# Fitting an antibody to a cadherin domain of Fat 4

The surface this antibody covered was a sheet of strands on a cadherin domain of human Protocadherin Fat 4. Valine and methionine side chains formed a nonpolar stripe across it, flanked by serines, threonines and an asparagine, with a glutamate and an arginine toward the edges.

Target sequence: DQLSYEVTLSESEPVNSRFFKVQASDKDSGANGEIAYTIAEGNTGDAFGIFPDGQLYIKSELDRELQDRYVLMVVASDRAVEPLSATVNVTVILEDVNDNRPLF

Starting antibody variable domains: VH: EVQLVESGGGLVQPGGSLRLSCAASGFTFSEKVIHWVRQAPGKGLEWVGWILASLGATDYADSVKGRFTISADTSKNTAYLQMNSLRAEDTAVYYCARLDQDAGYWGQGTLVTVSS VL: DIQMTQSPSSLSASVGDRVTITCRASQDLLGQLAWYQQKPGKAPKLLIYSASRLQSGVPSRFSGSGSGTDFTLTISSLQPEDFATYYCQQQWSLSRTFGQGTKVEIK

Predicted structure:
């Protein structure tokens, strides 16, 4: 069974903001414990990126009117000769900017 | 435009081996999951396995695990399906495909016939 | 692994009919389901993704609905070019399993 997470972001969140870290178990790591990550699916418009340590970040400006929901499928793999891999789903939901004007 | 072209199908005896190729173009090959899907004559679609070349990651359907191996050569933008210990029930048209969440891209298919 | 069961396995219908095909998954897919159309001798064509989103270029008479484990493809007014076999495919995992197919035939 594949793990899944849900994350809510403001659509105004700046490019390069870090918002969620994926961590794979290294129980099956045979080589050196290093895990490589990639966003294999659901990254429409190349909106998100992932750092080598599994940290997801905003790569392109978000627009809720164009797409308000992403289901990212992240694949993690060890660096063995015959790699072992796992996948996780990260659902990203975008919310509107809230603009509350102060009163006197 | 995305293109996928299968080749290498043919007639093979039970217990034999055959390697199929999937030549890809129009996208960054190593960053996309490539699937193999087969369809026996008159039957439905059966997912066979996938590869993500950037990580060397693969997975297989239970029906082929241990007998089939998926590999890739990123310098040639080509995925391979190595089929060993072939059985009559492996007879099918084999497709390579991108089965993205919001798009499906399929090759034309290549026929593998396993018969004496 | 995720099992996909389609119903019916085949049906006969006339041009203009409303056609409904169902798909049941062995686990909650959280809306991650696609519908494909396949005509004889051709590769499958994506119609619906994420349960209800219509692929570009697909006629609006096709629609998808459902959640959890139960999903439906509807053709509101069957056209001659719609006689084909239809497959559901789970999009929850990379093990992109398919239903067994539903053949829609002319009555």
């Amino acid at each position: 069974d594949q793990l899944s997470y849900e994350v809510t972001l403001s659509e105004s969140e700046p490019v390069n903001s870090r918002f969620f870290k994926v961590q794979a178990s290294d129980k099956d790591s045979g080589a050196n414990g290093e895990i490589a990550y990639t966003i294999a699916e659901g990254n429409t418009g190349d909106a998100f990126g992932i750092f080598p340590d599994g940290q997801l970040y905003i790569k392109s400006e978000l627009d809720r009117e164009l797409q308000d929901r992403y289901v990212l499928m992240v694949v993690a793999s060890d660096r063995a000769v015959e790699p072992l891999s796992a996948t996780v789903n990260v659902t990203v939901i975008l919310e509107d900017v809230n603009d509350n004007r102060p009163l006197f | 435009e995305v293109q996928l072209v299968e080749s290498g199908g043919g007639l093979v005896q039970p217990g034999g081996s055959l390697r199929l190729s999937c030549a890809a173009s129009g996208f960054t090959f190593s960053e996309k999951v490539i699937h193999w899907v087969r369809q026996a004559p008159g039957k439905g679609l059966e997912w066979v396995g996938w590869i993500l070349a950037s990580l060397g990651a693969t997975d297989y359907a239970d029906s082929v695990k241990g007998r089939f191996t998926i590999s890739a050569d990123t310098s040639k933008n080509t995925a391979y399906l190595q089929m060993n210990s072939l059985r009559a029930e492996d007879t099918a048209v084999y497709y390579c495909a991108r089965l993205d969440q919001d798009a499906g891209y399929w090759g034309q298919g290549t026929l593998v016939t396993v018969s004496s | 692994d995720i099992q996909m069961t389609q119903s019916p396995s085949s049906l006969s219908a006339s041009v203009g009919d409303r056609v409904t095909i169902t798909c049941r998954a062995s686990q909650d897919l959280l809306g991650q389901l696609a519908w494909y159309q396949q005509k004889p001798g051709k590769a499958p064509k994506l119609l619906i993704y994420s349960a209800s989103r219509l692929q570009s270029g697909v006629p609006s008479r096709f629609s998808g609905s459902g959640s959890g484990t139960d999903f439906t493809l509807t053709i509101s007014s069957l056209q001659p070019e719609d006689f084909a076999t239809y497959y559901c495919q789970q999009q929850w995992s990379l093990s992109r399993t398919f239903g067994q197919g539903t053949k829609v035939e002319i009555k």

Residues are numbered sequentially along each chain, not by an antibody convention. All structures and outcomes here came from computed predictions of the interface, not from measurements.

At the start, heavy-chain Leu52 and Leu55 lay against target Val75, light-chain Leu94 against target Met73, and light-chain Gln32 against target Val71. Light-chain Trp92 covered target Ser4 and Asn89. Target Glu41 formed a salt bridge with light-chain Arg96 and also sat near heavy-chain Asp100. A script chose the mutations, and each mutant was compared with the working design, the best one up to that point.

## Around the middle of the sheet

The first mutant combined heavy-chain L55V and L99F, and the modelled interface stayed about the same. In CDR-H2, the shorter Val55 kept target Thr38 and Ser77, let go of Ala36 and Val75, and added a backbone hydrogen bond to Ser77. Phe99, like the leucine, only grazed target Glu41. Gains and losses may have cancelled.

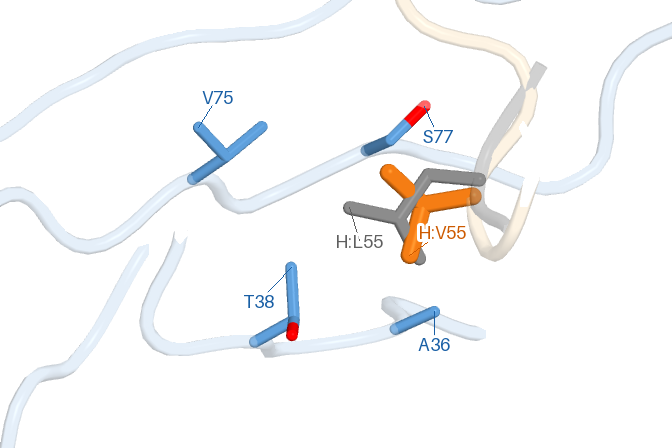
Heavy-chain L55V, with the old side chain in gray, the new one in orange, and target Ala36, Thr38, Val75 and Ser77 in blue. Throughout, dashed lines are the polar contacts of just the one model drawn; the discussion ignores those that don't recur across predictions.

Light-chain L94H also made little difference. This CDR-L3 histidine still rested on target Met73 and added hydrogen bonds to Glu41 and Asn89, while heavy-chain Gln101 lost its backbone bond to Glu41. Polar groups must shed water to pair up, which could explain why the new bonds brought no net benefit.

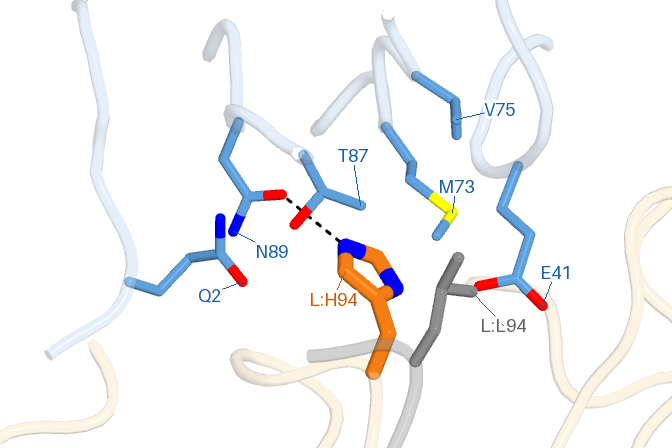
Light-chain L94H beside target Glu41, Met73 and Asn89.

With heavy-chain Q101Y and D102N in CDR-H3, the modelled interface deteriorated. Tyr101 kept the backbone bond to target Glu41 but lacked the glutamine's hydrogen bond to the backbone of target Val71. Position 102 hardly reached target Thr44 in either form. The missing bond was the likelier cause, although the mutations were not separated.

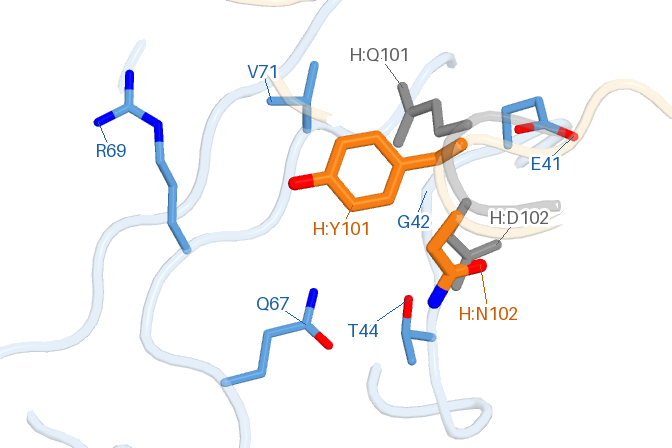
Heavy-chain Q101Y and D102N near target Glu41, Thr44 and Val71.

Heavy-chain L52R made the modelled interface deteriorate too. The leucine had packed against target Val75, whereas the arginine leaned on Thr38 and hydrogen-bonded to it. Heavy-chain Trp50 picked up contact with target Val75 and Thr87, but a long, charged side chain was apparently a poor fit beside this nonpolar patch.

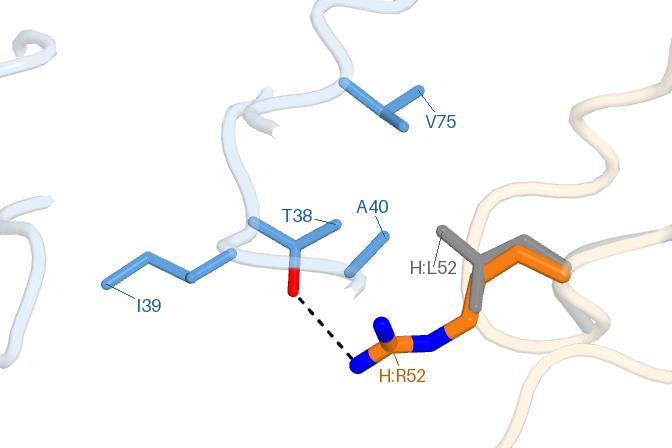
Heavy-chain L52R with target Thr38, Ala40 and Val75.

Light-chain Q32L and S95A improved the modelled interface, and both entered the working design. In CDR-L1, Leu32 lay against target Val71 as the glutamine had, now matching one nonpolar side chain with another. Position 95 had no lasting contact with the target before or after. That suggested the leucine was responsible, though an indirect effect of the alanine remained possible.

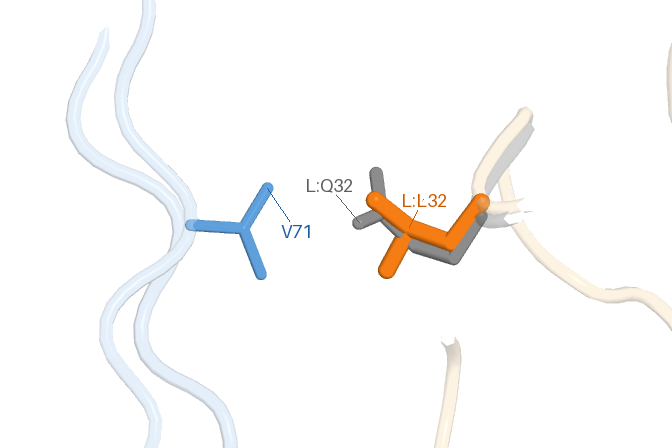
Light-chain Q32L beside target Val71.

## The tip of CDR-H2

Heavy-chain L55I with G56V left the modelled interface essentially level. Ile55 preserved the leucine's contacts with target Ala36, Thr38, Val75 and Ser77 and added a backbone hydrogen bond to Ser77. Val56 merely brushed target Ser77 and Pro83, so its extra bulk found little to cover.

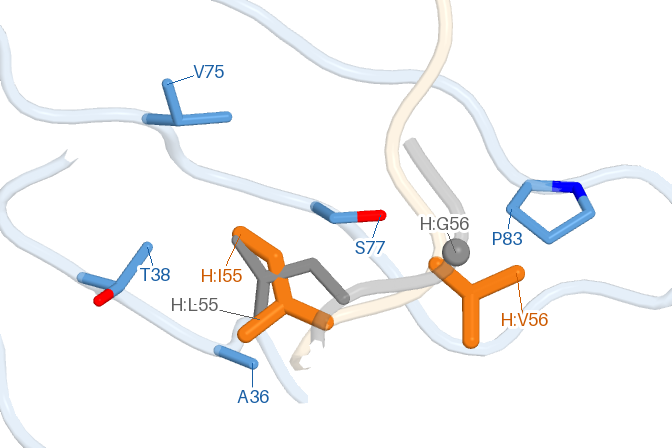
Heavy-chain L55I and G56V near target Ala36, Thr38, Val75, Ser77 and Pro83.

Heavy-chain L55I alone was similarly neutral. Isoleucine covered the same target residues as leucine, suggesting that this spot accepted either shape of branched nonpolar side chain. The working design kept Leu55.

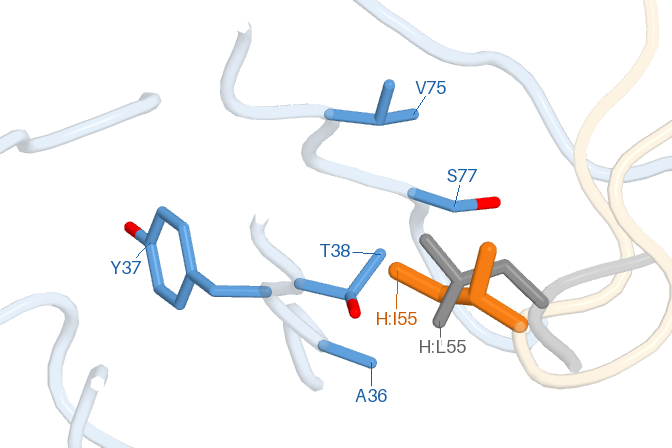
Heavy-chain L55I with target Ala36, Thr38, Val75 and Ser77.

## Opposite ends of the footprint

The modelled interface deteriorated with light-chain L32N. Asparagine scarcely reached target Val71, where leucine had packed. Heavy-chain Gln101 also lost its hydrogen bond to the Val71 backbone, and light-chain Leu30 lost its backbone bond to target Arg69. Position 32 seemed to need enough reach to meet the valine, perhaps steadying its neighbours as well.

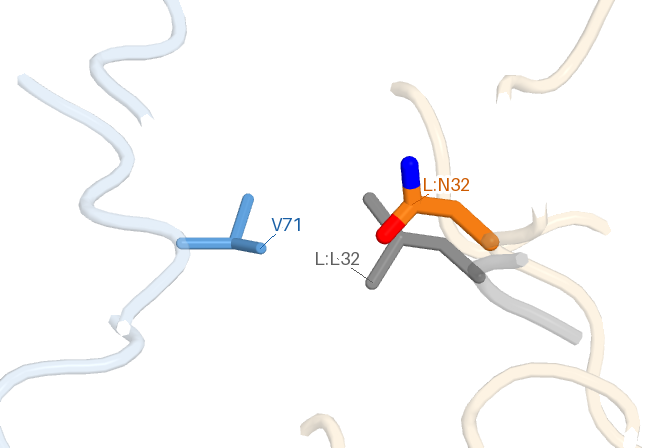
Light-chain L32N beside target Val71.

Pairing heavy-chain S54K with light-chain Q91N improved the modelled interface, and both were carried forward. Before and after, heavy-chain position 54 only skimmed target Thr38, as light-chain position 91 did target Met73. Light-chain Trp92 regained packing against target Asn89 but lost a backbone bond to Gln2. These contacts did not clearly explain the gain.

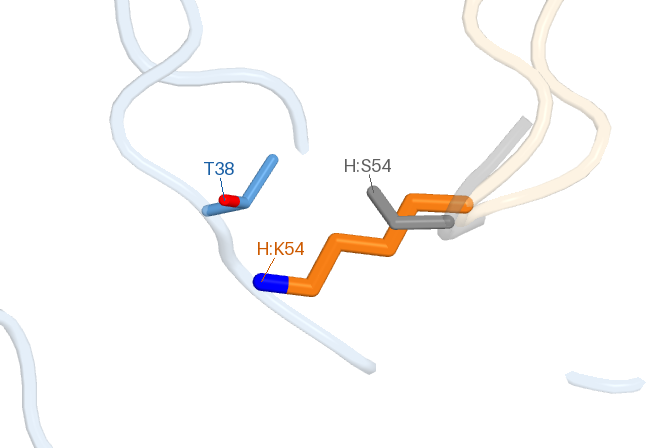
Heavy-chain S54K next to target Thr38.

Light-chain L30Q improved the modelled interface further and joined the working design. The leucine had bonded to target Arg69 through its backbone, whereas glutamine used its side chain to hydrogen-bond with Arg69 and Thr91. An amide can both donate and accept hydrogen bonds, which probably suited this polar edge. Bonds also appeared between light-chain Gln27 and the target Gln2 backbone, and between the heavy-chain Thr58 backbone and target Ser85.

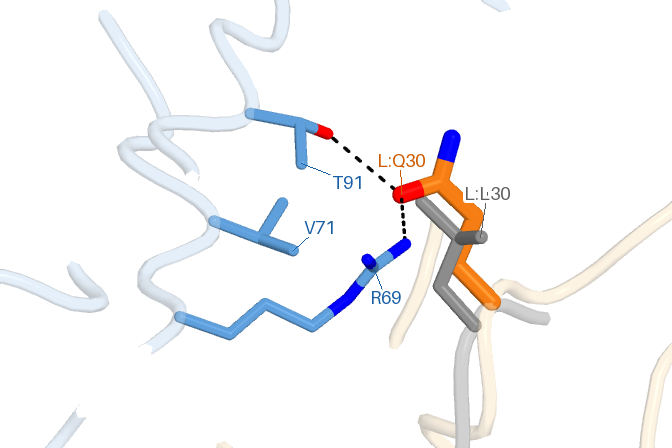
Light-chain L30Q with target Arg69, Val71 and Thr91.

Heavy-chain L55I and G56W produced no appreciable change. Ile55 added contact with target Ala36 and a backbone bond to Ser77, while heavy-chain Lys54 lost a hydrogen bond it had by then formed with target Thr38. Even tryptophan at position 56 only grazed target Ser77 and Pro83, implying that the position had room but little to grip.

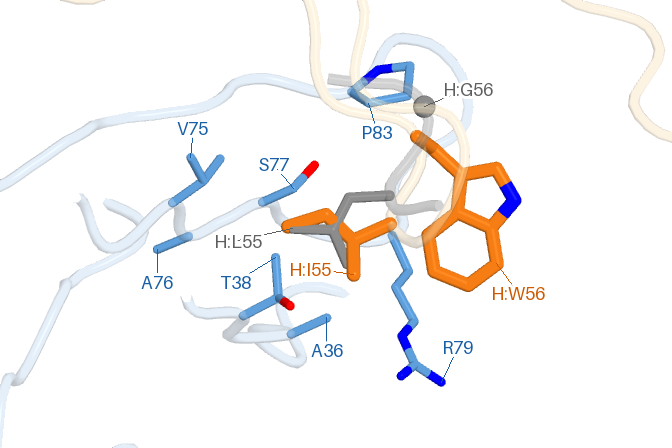
Heavy-chain L55I and G56W near target Ala36, Thr38, Ser77 and Pro83.

## CDR-L3 and the heavy-chain loops

Light-chain S93T and R96I caused the modelled interface to deteriorate. Thr93 made fuller contact with target Gln2 than the serine had. Ile96, however, had no steady contact with the target, and the arginine's salt bridge to Glu41 was gone. Losing that charge pair plausibly outweighed the added packing.

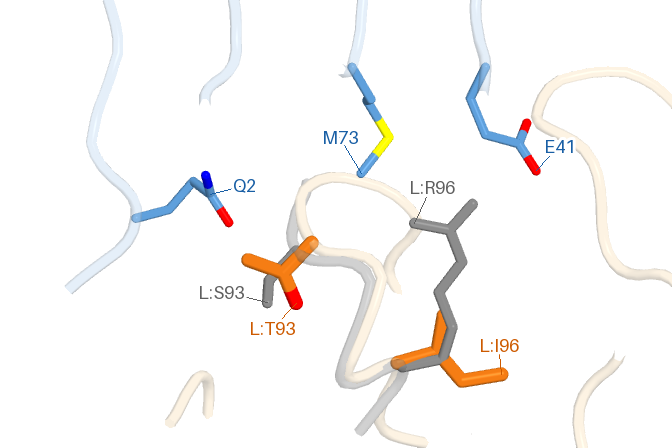
Light-chain S93T and R96I with target Gln2, Glu41 and Met73.

The mutant carrying heavy-chain D100E and light-chain R96F also had a poorer modelled interface. Phe96 made no persistent contact with the target. The longer Glu100 pressed against target Glu41, keeping like charges together just as the balancing arginine was removed. Either mutation could have contributed.

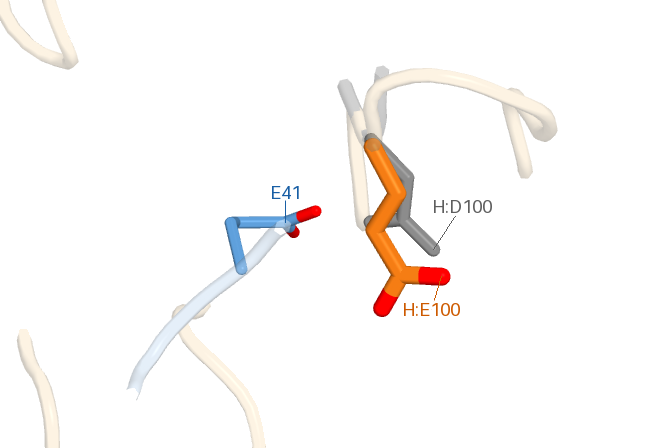
Heavy-chain D100E beside target Glu41.

With heavy-chain L55Y and light-chain N91Y, the modelled interface deteriorated sharply. Tyr55 packed only against target Ala36, abandoning the leucine's hold on Thr38, Val75 and Ser77. Nearby heavy-chain Trp50, Lys54 and Thr58 lost contacts too, as though the ring had unseated CDR-H2. Light-chain Tyr91 remained at the fringe of target Met73, but its bulk may have shared the blame.

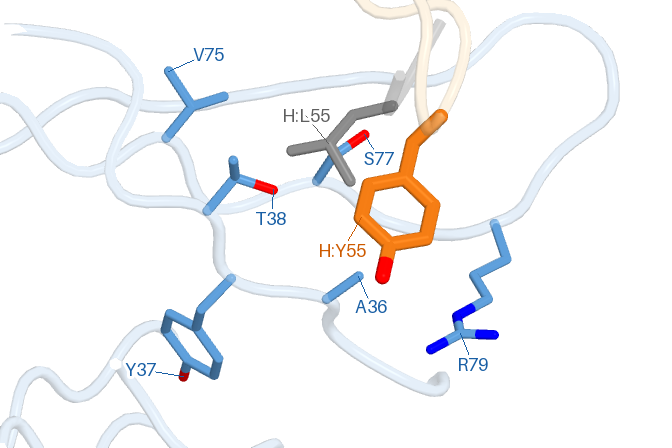
Heavy-chain L55Y among target Ala36, Thr38, Val75 and Ser77.

Light-chain R96F on its own was enough to make the modelled interface deteriorate. The salt bridge to target Glu41 vanished, and phenylalanine offered no stable contact in return. Heavy-chain Gln101 regained its backbone bond to Glu41 without making up the difference. This isolated the arginine's value, most likely as a partner for the glutamate's charge.

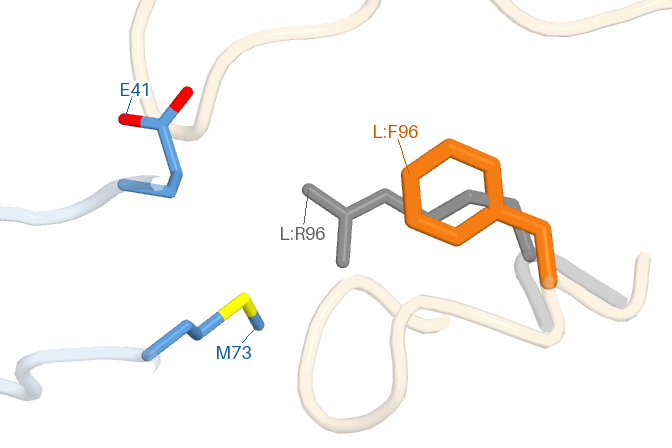
Light-chain R96F with target Glu41 and Met73.

## The flanks of the sheet

Heavy-chain A57L with light-chain W92Y brought a large deterioration in the modelled interface. The tryptophan had spread across target Gln2, Ser4, Val71 and Asn89. Tyrosine packed only against Gln2, although it hydrogen-bonded there and kept the backbone bond to Asn89.

Heavy-chain Leu57 gained packing against target Ser77, Pro83 and Ser85, where alanine had made little contact, but its neighbours Trp50, Leu52 and Lys54 each lost an interaction. Reduced aromatic coverage and crowding in CDR-H2 were both plausible causes.

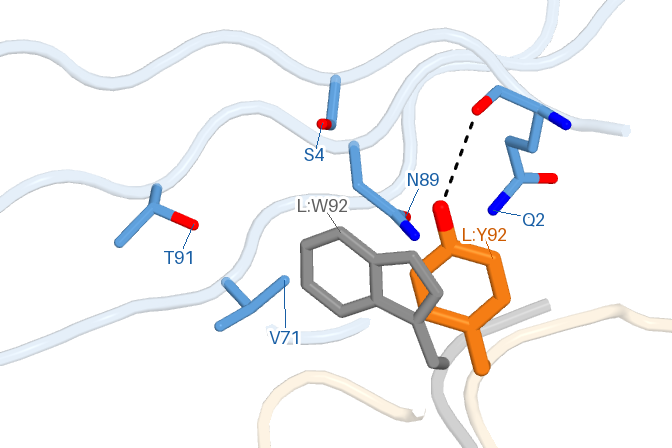
Light-chain W92Y with target Gln2, Ser4, Val71 and Asn89.

The modelled interface held roughly steady with heavy-chain L52V and light-chain W92F. Val52 drew back from target Val75. Phe92 kept the packing against target Gln2 and Ser4 and the backbone bond to Asn89, though it no longer lay against Val71 or Asn89. The full reach of the original side chains therefore seemed dispensable, at least in this combination.

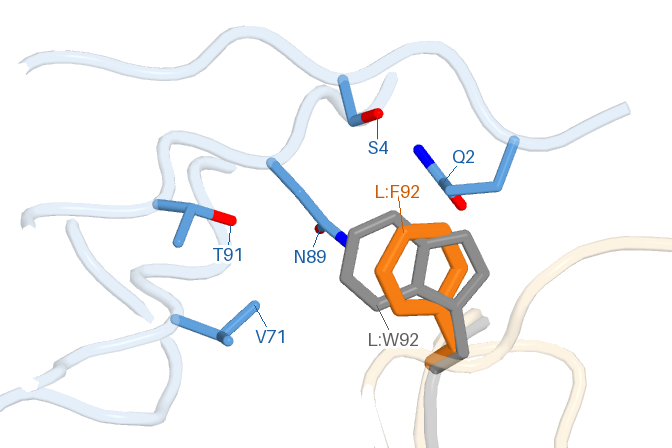
Light-chain W92F with target Gln2, Ser4, Val71 and Asn89.

When heavy-chain L52V came with heavy-chain A57R, the modelled interface deteriorated. Val52 again made only glancing contact. Arg57 reached target Val75 and hydrogen-bonded to the backbones of Ala76 and Leu84, while heavy-chain Thr58 lost its backbone bond to target Ser85. Since L52V had been tolerated in the previous pairing, the arginine was the likelier problem despite its new contacts.

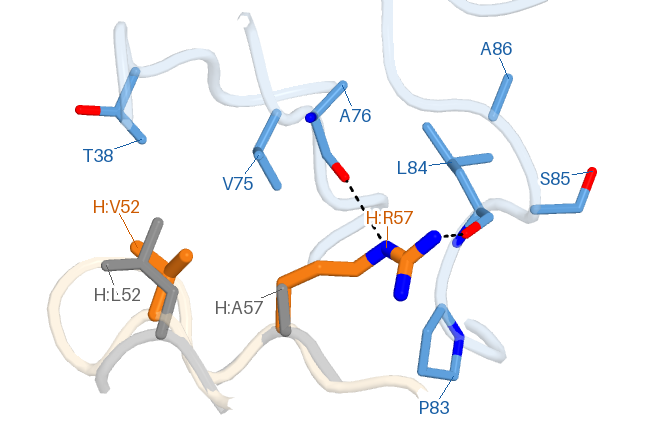
Heavy-chain A57R and L52V near target Val75, Ala76, Leu84 and Ser85.

## The whole interface

The best design carried heavy-chain S54K and light-chain L30Q, Q32L, Q91N and S95A. Its modelled interface was greatly improved over the start and was predicted with confidence.

Final sequences: VH: EVQLVESGGGLVQPGGSLRLSCAASGFTFSEKVIHWVRQAPGKGLEWVGWILAKLGATDYADSVKGRFTISADTSKNTAYLQMNSLRAEDTAVYYCARLDQDAGYWGQGTLVTVSS VL: DIQMTQSPSSLSASVGDRVTITCRASQDLQGLLAWYQQKPGKAPKLLIYSASRLQSGVPSRFSGSGSGTDFTLTISSLQPEDFATYYCQQNWSLARTFGQGTKVEIK

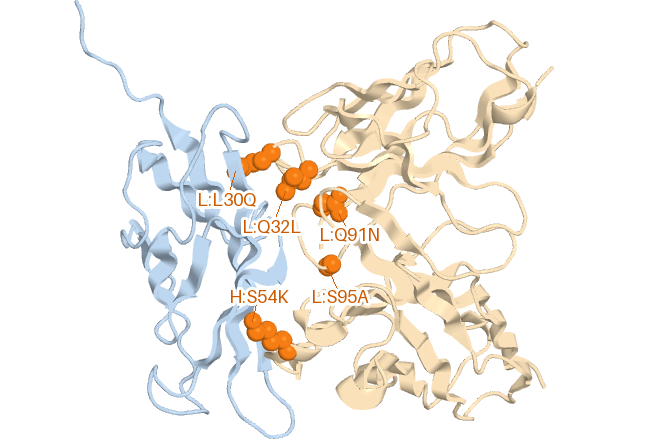
The final complex, with the target in pale blue, the antibody in pale orange and the side chains that differ from the start as orange spheres.

Along the target's nonpolar stripe, the predictions favored medium-sized nonpolar side chains: light-chain Leu32 on Val71, light-chain Leu94 on Met73, and heavy-chain Leu52 and Leu55 on Val75, supported by heavy-chain Trp50. There was some latitude, with histidine tolerated at light-chain 94 and isoleucine at heavy-chain 55. Beside the stripe, light-chain 92 did well as tryptophan or, in one pairing, phenylalanine.

Around that core, they favored specific polar partners. These were light-chain Arg96 for target Glu41, light-chain Gln30 for target Arg69 and Thr91, and probably heavy-chain Gln101 for the target Val71 backbone.

The predictions argued against removing the positive charge at light-chain 96, placing a short polar residue at light-chain 32, or putting arginine at heavy-chain 52. Larger residues at heavy-chain 57 also looked risky, as did tyrosine at heavy-chain 55 or 101 and light-chain 91 or 92, though those warnings came only from paired mutations.